The target is acylphosphatase: MYMRKRAHVLISGRVQGVWFRVNTKDRAQQLGVKGWVRNTPDGKVEALFEGEEEGVKQMIEWCREGPPLAKVSEVKVKWEEPENDFKGFSIRY

The starting design is an antibody Fv: VH: QVQLVQSGAEVKKPGASVKVSCKGSGYTFTGYYIHWVRQAPGQRLEWIGEIFPLNSDTKYNQKFKGRVTLTVDISASTAYMELSSLRSEDTAVYYCARGNDPDDGDNPLAIWGQGTLVTVSS VL: DVVMTQSPLSLPVTPGEPASISCRSSQSLSYEGKSRYLNWYLQKPGQSPQLLIYGLSNRASGVPDRFSGSGSGTDFTLKISRVEAEDVGVYYCMQEYQYPLTFGQGTKVEIK

Modelled complex:
Amino acid sequence: MYMRKRAHVLISGRVQGVWFRVNTKDRAQQLGVKGWVRNTPDGKVEALFEGEEEGVKQMIEWCREGPPLAKVSEVKVKWEEPENDFKGFSIRY
Amino acid sequence: QVQLVQSGAEVKKPGASVKVSCKGSGYTFTGYYIHWVRQAPGQRLEWIGEIFPLNSDTKYNQKFKGRVTLTVDISASTAYMELSSLRSEDTAVYYCARGNDPDDGDNPLAIWGQGTLVTVSS
Amino acid sequence: DVVMTQSPLSLPVTPGEPASISCRSSQSLSYEGKSRYLNWYLQKPGQSPQLLIYGLSNRASGVPDRFSGSGSGTDFTLKISRVEAEDVGVYYCMQEYQYPLTFGQGTKVEIK
């Protein structure tokens, strides 16, 4: 039985305008990870990942690289208690 | 309405510098990349570089290495492109374009300025 | 640099007929099975370029549904299902997969 985890993630760098959110959604769907991703007004990408521990960890590691034009300078992670209240993965605005 | 309005045409001699301005209006200036693209007569579009006004993050086409500087004045909602050591082959129309929208579906160069003709002749 | 090669470079068309423009990249633009880093622009005579298609196949706001984009890997196509007189100008593909961003040579579409 795999542990479920929830991570709140804040991604800094050249991360907006590089298809970051769409690629986050694509990978989350491939990994069965639920939650959301959004652009922040201060130029960052914020996400919430919930799912099996290995899937959430893989999402976080991918965020450190990002899509082709991204240049990620920092990924802050806050682990939270899972609530299992997401049905899929969405882009928030 | 979203607009990018550029400074007027320039005539320069070889070896001089030119600074083209691009004033944005109708949107939050700091939230979108400003790209610079040029088009020499009869030639393809050529990307010069980009700047993110919020933090002045820049990326340059290495073809222009050391000759181009992109800056912004946030208080004036204006981006600048300075090109130095001008040569005759730098004669072109220079465009600014706004890059991404905060929404993912509008990432490419969707809004363009009117263009600024820079002529380099001896 | 990723070299973008368009064909044909000149495309005379009859109004009402379909048109097709090819764009090829010197390297794959695929990232994790998706080829979304290819865009198309139209530069009408005397005007600034305007966005037509972004992310491979998404029409920009106000672009008629007679325009469609497709492709993958290194081969991409812009189709116009029925050319209209207002469609004349130079069409450019552009990649945003790798810096520097690069454009094709352009395809001049004109009414014959």

The site takes in the target's R14 to W19 loop, the following helix with R21, N23 and D26, and a patch from W62 to L69, plus D42 and Y93. Antibody residues are marked VH or VL and numbered sequentially along each chain; unmarked residues are the target's. All structures and binding effects here are model predictions, not experimental findings.

Trial 1 changes VH D to S at position 57 and N to W at 107, with VL Y to L at 31 and Y to E at 99. VH D57 and VL Y99 bond to R14, the latter also touching L69, and VH N107 grazes W19. VL Y31 lies against N23, P67 and P68, hydrogen-bonding to W62 and the G66 backbone. If these edits go ahead, the current lead, our starting design, is predicted to be much the better binder. No reliable pose emerges, plausibly because two anchoring regions are disturbed together.

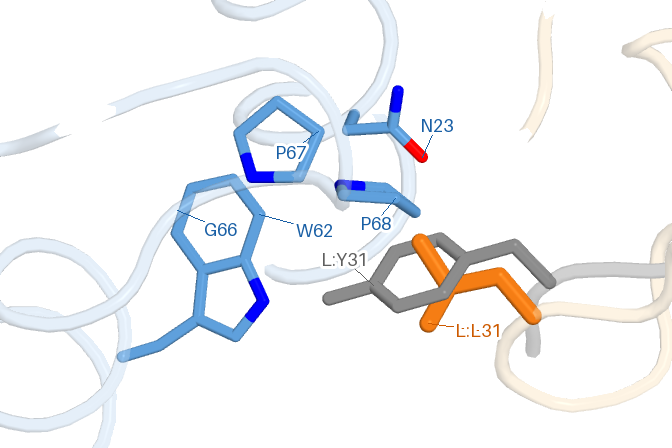
VL Y to L at position 31 by N23, W62 and P68, with the old side chain gray, the new orange and target residues blue. The close-ups each come from a single predicted structure, whose polar contacts are dashed; the discussion ignores those that don't recur across predictions.

Trial 2 pairs VH N to Y at position 100 with VL R to K at 36. The asparagine grazes Q16 and G17; the arginine rests on W19, hydrogen-bonds to N23 and salt-bridges D26. The variant is expected to show weaker binding than the current lead. Both new side chains merely brush the target, though the VH G105 backbone gains a bond to Y93. Charge alone seems insufficient: lysine lacks arginine's flat, multiply bonding guanidinium.

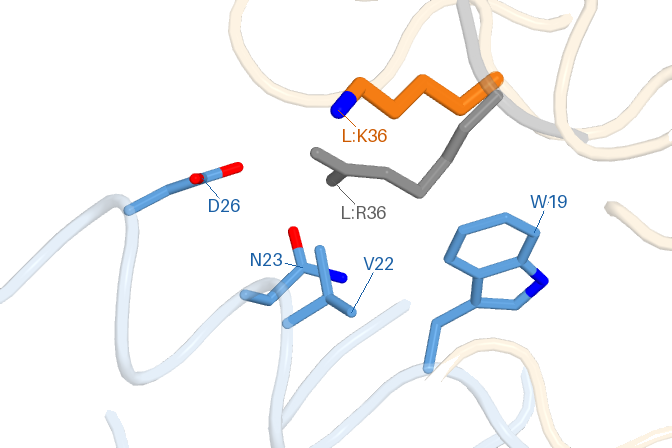
VL R to K at position 36, with W19, V22, N23 and D26.

Trial 3 edits VL: Y to H at position 31, E to Y at 32 and Y to V at 37. VL Y31 contacts the proline patch, VL E32 pairs with R27, and VL Y37 touches W19 and P68 while bonding to N23. In the model, the variant seems to bind far less strongly than the current lead. It has no dependable pose, perhaps because smaller side chains cannot cover P68 as the two tyrosines do.

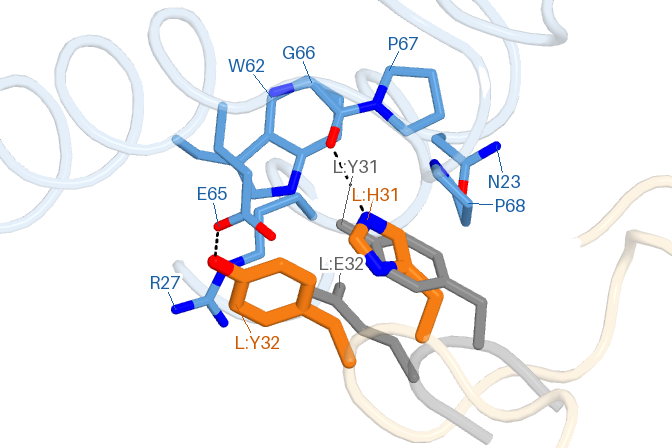
VL Y to H at position 31 and E to Y at 32, with R27, W62 and P68.

Trial 4 makes VH D to I at position 104, with VL R to W at 36, Y to Q at 37 and Y to L at 97. The aspartate holds R21 and V22; the VL residues collectively contact W19, N23, D26 and P68. The predicted consequence is greatly weakened binding. The antibody cannot be placed confidently, and losing two salt bridges and two tyrosine rings offers several possible causes.

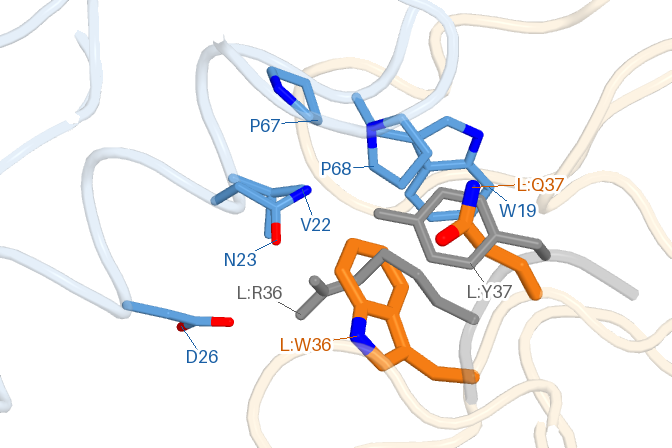
VL R to W at position 36 and Y to Q at 37, with W19, N23, D26 and P68.

Trial 5 combines VH N to P at position 100 with VL E to G at 32, Y to F at 37 and Y to L at 99. The old residues respectively graze Q16 and G17, pair with R27, bond to N23 and bond to R14. With these edits applied, predicted binding should stay about level, and the current lead stands. VL F37 still covers W19 and P68, and VL L99 covers L69. Several polar contacts to R14, N23 and R27 vanish, while VH D106 gains a bond to the W19 backbone. Packing apparently matters more than these two hydroxyls.

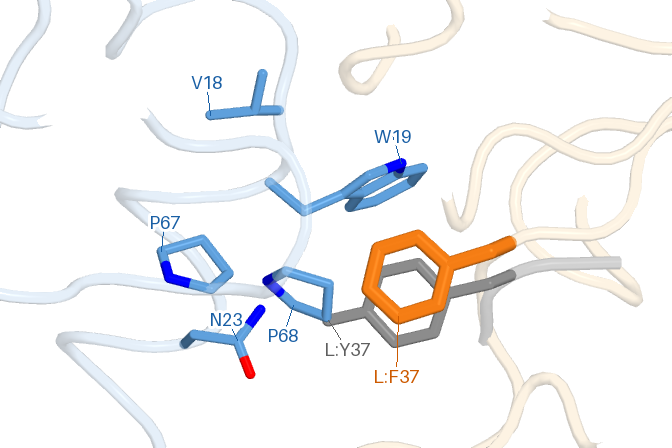
VL Y to F at position 37, with W19, N23 and P68.

Trial 6 changes VL Y to E at position 31, Y to F at 97 and L to Q at 101. Both tyrosines lean on P68, and the leucine skims L69. The variant's computed affinity is far lower than the current lead's. No pose is trustworthy; I suspect the cost of putting a carboxylate where a ring meets two prolines.

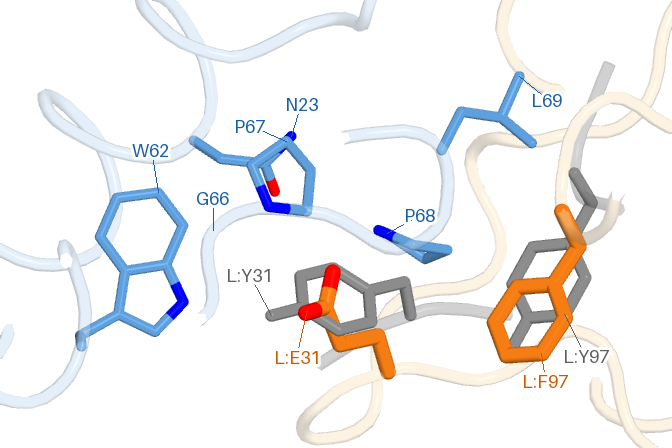
VL Y to E at position 31 and Y to F at 97, with W62, P67, P68 and L69.

Trial 7 makes VH Y to D at position 33 and D to W at 103, plus VL Y to W at 54. The old contacts are light: R14 and Q16, R21 and Y93, and W19, respectively. If these go ahead, the current lead is predicted to remain the better binder. VL W54 settles against W19 and VH D106 bonds to the target backbone, but VH W103 only brushes Y93 and VH D33 only Q16. Removing an acid near R21 may outweigh the gains.

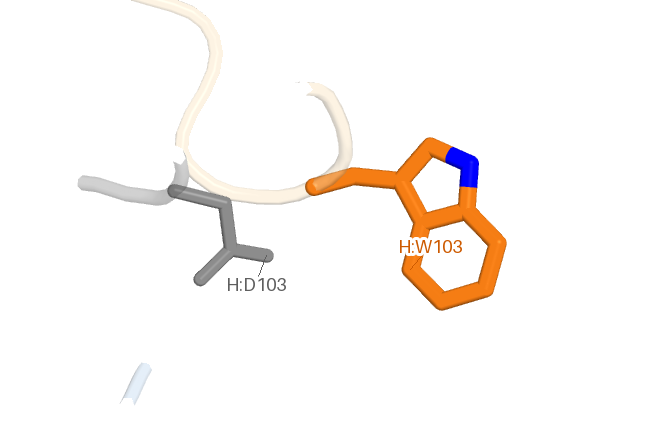
VH D to W at position 103, with the old binder laid onto the new pose.

Trial 8 pairs VH D to E at position 106 with VL E to K at 32. The aspartate has no steady contact; the glutamate salt-bridges R27. The variant is expected to show stronger binding, and becomes the current lead with both edits. VL K32 only grazes W62 and E65, and VH E106 has no stable partner. Elsewhere, VH P102 now meets W19 and VH D103 bonds to the R21 backbone, although R14 loses its bridge to VH E50 and sits near the like-charged VH K59. The benefit may come indirectly, through a reseated CDR-H3.

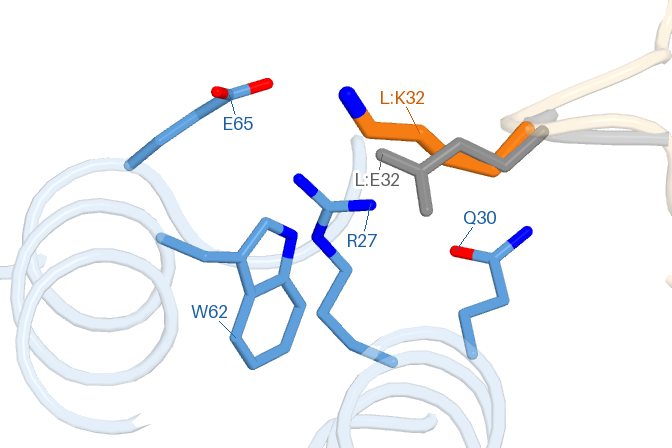
VL E to K at position 32, with R27, W62 and E65.

Trial 9 changes VH Y to E at position 33 and K to F at 59, both near R14. It adds VL R to V at 36, where arginine holds W19 and D26, and G to L at 55, which skims W19. Modelling suggests this variant binds far less strongly than the current lead. The pose shifts: VH E33 meets G17, VH F59 meets R14 and VL L55 covers W19 and V22, but VL V36 loses touch and VH D103 and D104 give up contacts with R21. New packing seemingly cannot replace those charged anchors.

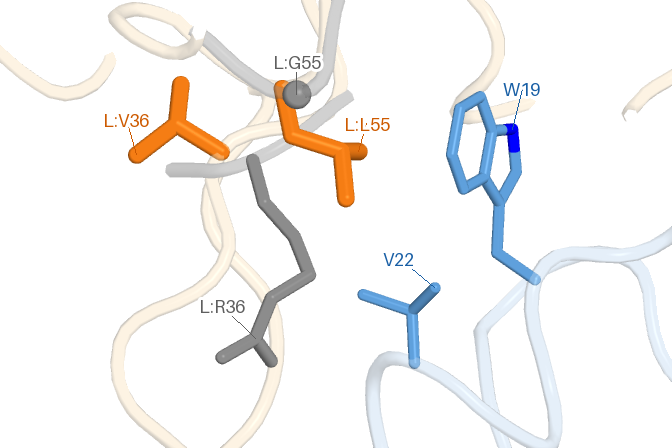
VL R to V at position 36 and G to L at 55 by W19 and V22, with the old binder laid onto the new pose.

Trial 10 makes VH P to S at position 102, with VL Y to M at 37 and Y to R at 97. These three rings cover W19 and P68 between them. The modelled consequence is much weaker binding. Both new VL residues still reach P68, and the VH S102 backbone bonds to Y93, but none of the three sits against W19, and VH D103 releases R21. Those losses probably dominate.

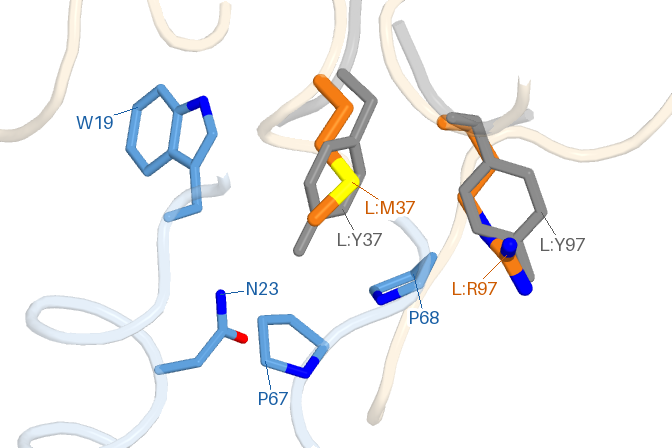
VL Y to M at position 37 and Y to R at 97, with W19, N23 and P68.

Trial 11 changes VH G to P at position 99 and N to I at 100, with VL K to E at 32. The glycine has no steady partner, the asparagine grazes G17, and the lysine grazes W62 and E65. When these are applied, predicted binding should weaken. The R27 and VH E50 to R14 bridges return, while neither new VH residue holds the target. VH P102 leaves W19 and VH D103 loosens on R21, suggesting these contacts are worth more than the recovered bridges.

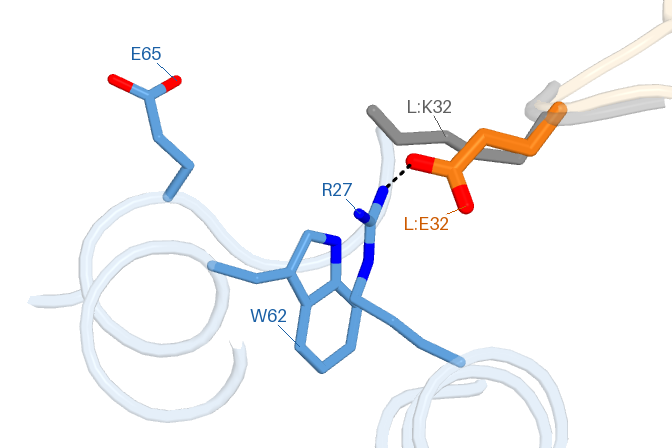
VL K to E at position 32, with R27, W62 and E65.

Trial 12 makes VH Y to D at position 33 and D to W at 104, plus VL Y to R at 31. VH Y33 skims R14 and Q16, VH D104 pairs with R21, and VL Y31 now bonds to E65 besides its original partners. Predicted affinity is far lower than the current lead's. There is no convincing pose. Arginine might complement E65, but probably cannot reproduce the tyrosine's fit, and an R21 partner goes too.

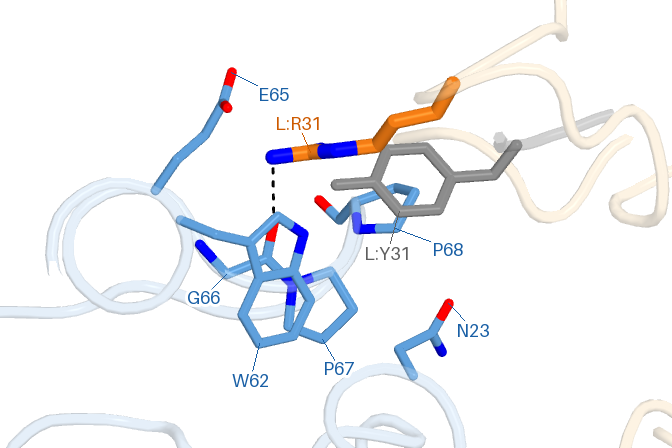
VL Y to R at position 31, with W62, E65, P67 and P68.

Trial 13 edits VL: Y to I at position 31, R to S at 36 and L to E at 101. The old residues contact the proline patch, W19 and D26, and, lightly, L69. If these go ahead, the current lead is expected to bind far better. The variant finds no settled pose, plausibly because CDR-L1 loses two residues that combine packing with polar bonds.

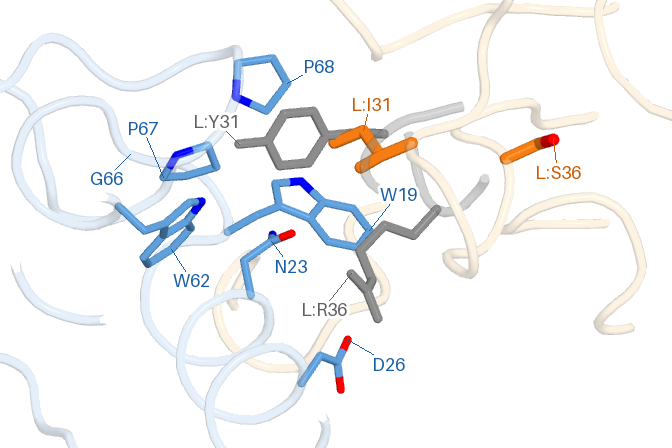
VL Y to I at position 31 and R to S at 36, with W19, D26, W62 and P68.

Trial 14 pairs VH P to N at position 108 with VL S to T at 30. Neither old residue steadily contacts the target. The variant is predicted to show weaker binding than the current lead. VH N108 grazes G17 and VH E50 regains R14, but VH P102 and D103 lose contacts with W19 and R21. The replaced proline may help hold CDR-H3 in shape.

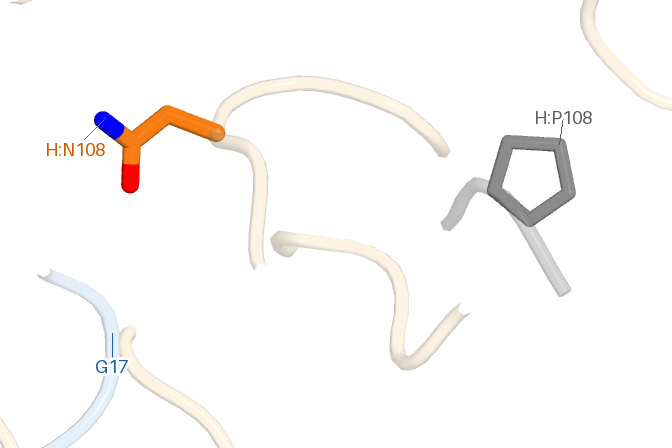
VH P to N at position 108 near G17, with the old binder laid onto the new pose.

Trial 15 changes VH N to I at position 100 and A to S at 110, with VL S to N at 35. Only VH N100 touches the target, lightly at G17. In the model, this variant seems to bind more strongly, and all three edits pass into the current lead. The contacts are essentially unchanged and do not explain the gain.

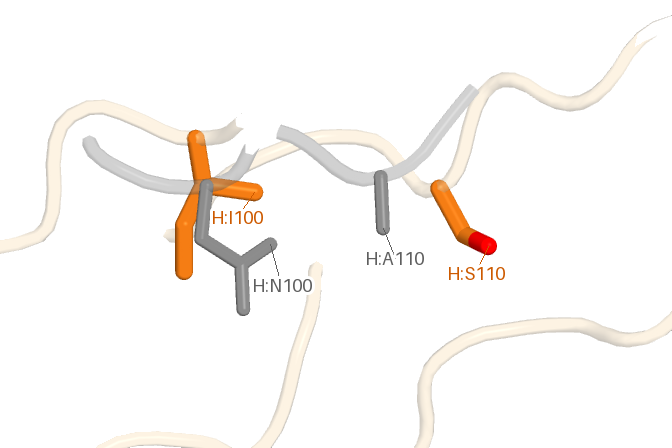
VH N to I at position 100 and A to S at 110.

Trial 16 makes VH P to V at position 53, G to P at 105 and L to Q at 109, plus VL A to L at 60. Only the glycine reaches the target, brushing Y93. The predicted consequence is strengthened binding, and all four edits are kept. VH P105 lies against Y93, while VH Y33 and D103 gain bonds to the Q16 and F20 backbones. The other new residues make no steady contact. Proline may both add surface and stiffen the loop, though its effect is not isolated.

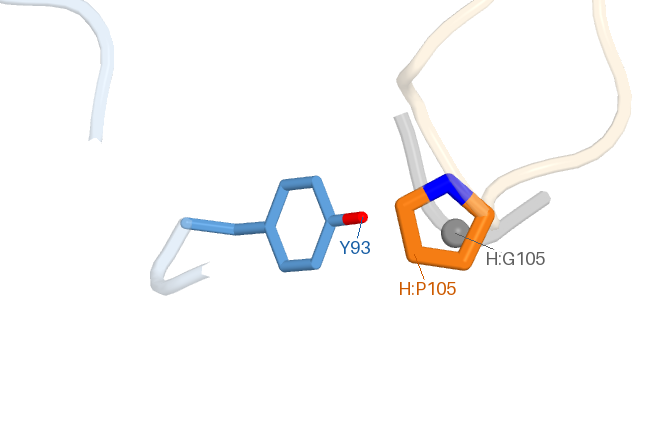
VH G to P at position 105, with Y93.

The best design carries the edits of trials 8, 15 and 16, and is predicted to bind far better than the start: VH: QVQLVQSGAEVKKPGASVKVSCKGSGYTFTGYYIHWVRQAPGQRLEWIGEIFVLNSDTKYNQKFKGRVTLTVDISASTAYMELSSLRSEDTAVYYCARGIDPDDPENPQSIWGQGTLVTVSS VL: DVVMTQSPLSLPVTPGEPASISCRSSQSLSYKGKNRYLNWYLQKPGQSPQLLIYGLSNRLSGVPDRFSGSGSGTDFTLKISRVEAEDVGVYYCMQEYQYPLTFGQGTKVEIK

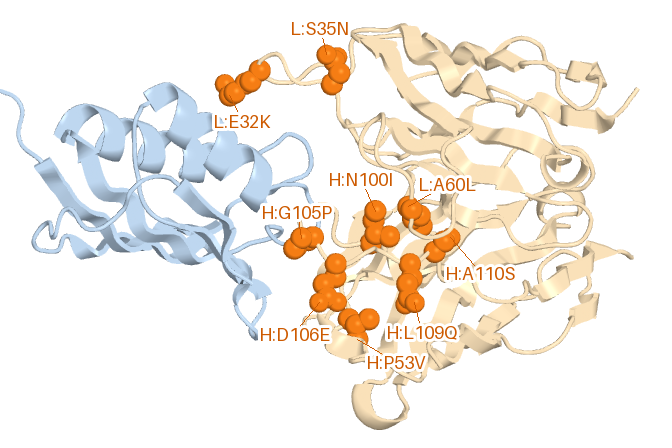
The final complex, target pale blue and binder pale orange, with side chains that differ from the start as orange spheres.

The predictions favor aromatic rings around the target's W19, P67 and P68. They point to tyrosine at VL 31, where every replacement, always alongside other edits, leaves no reliable pose. VL 37 appears to need a ring, with phenylalanine tolerated, whereas leucine can suffice at VL 99 against L69. Arginine at VL 36 suits W19, N23 and D26 together.

In VH, they favor prolines at 102 and 105 against W19 and Y93, and aspartates at 101 and 103 beside R21, the latter also bonding to the backbone from F20 to V22. The salt bridges from VL 32 to R27 and VH 50 to R14 look expendable. What they discourage is stripping CDR-L1 of those rings or its arginine, swapping the acids near R21 for bulky hydrophobes, and unseating CDR-H3, even through residues with no steady target contact.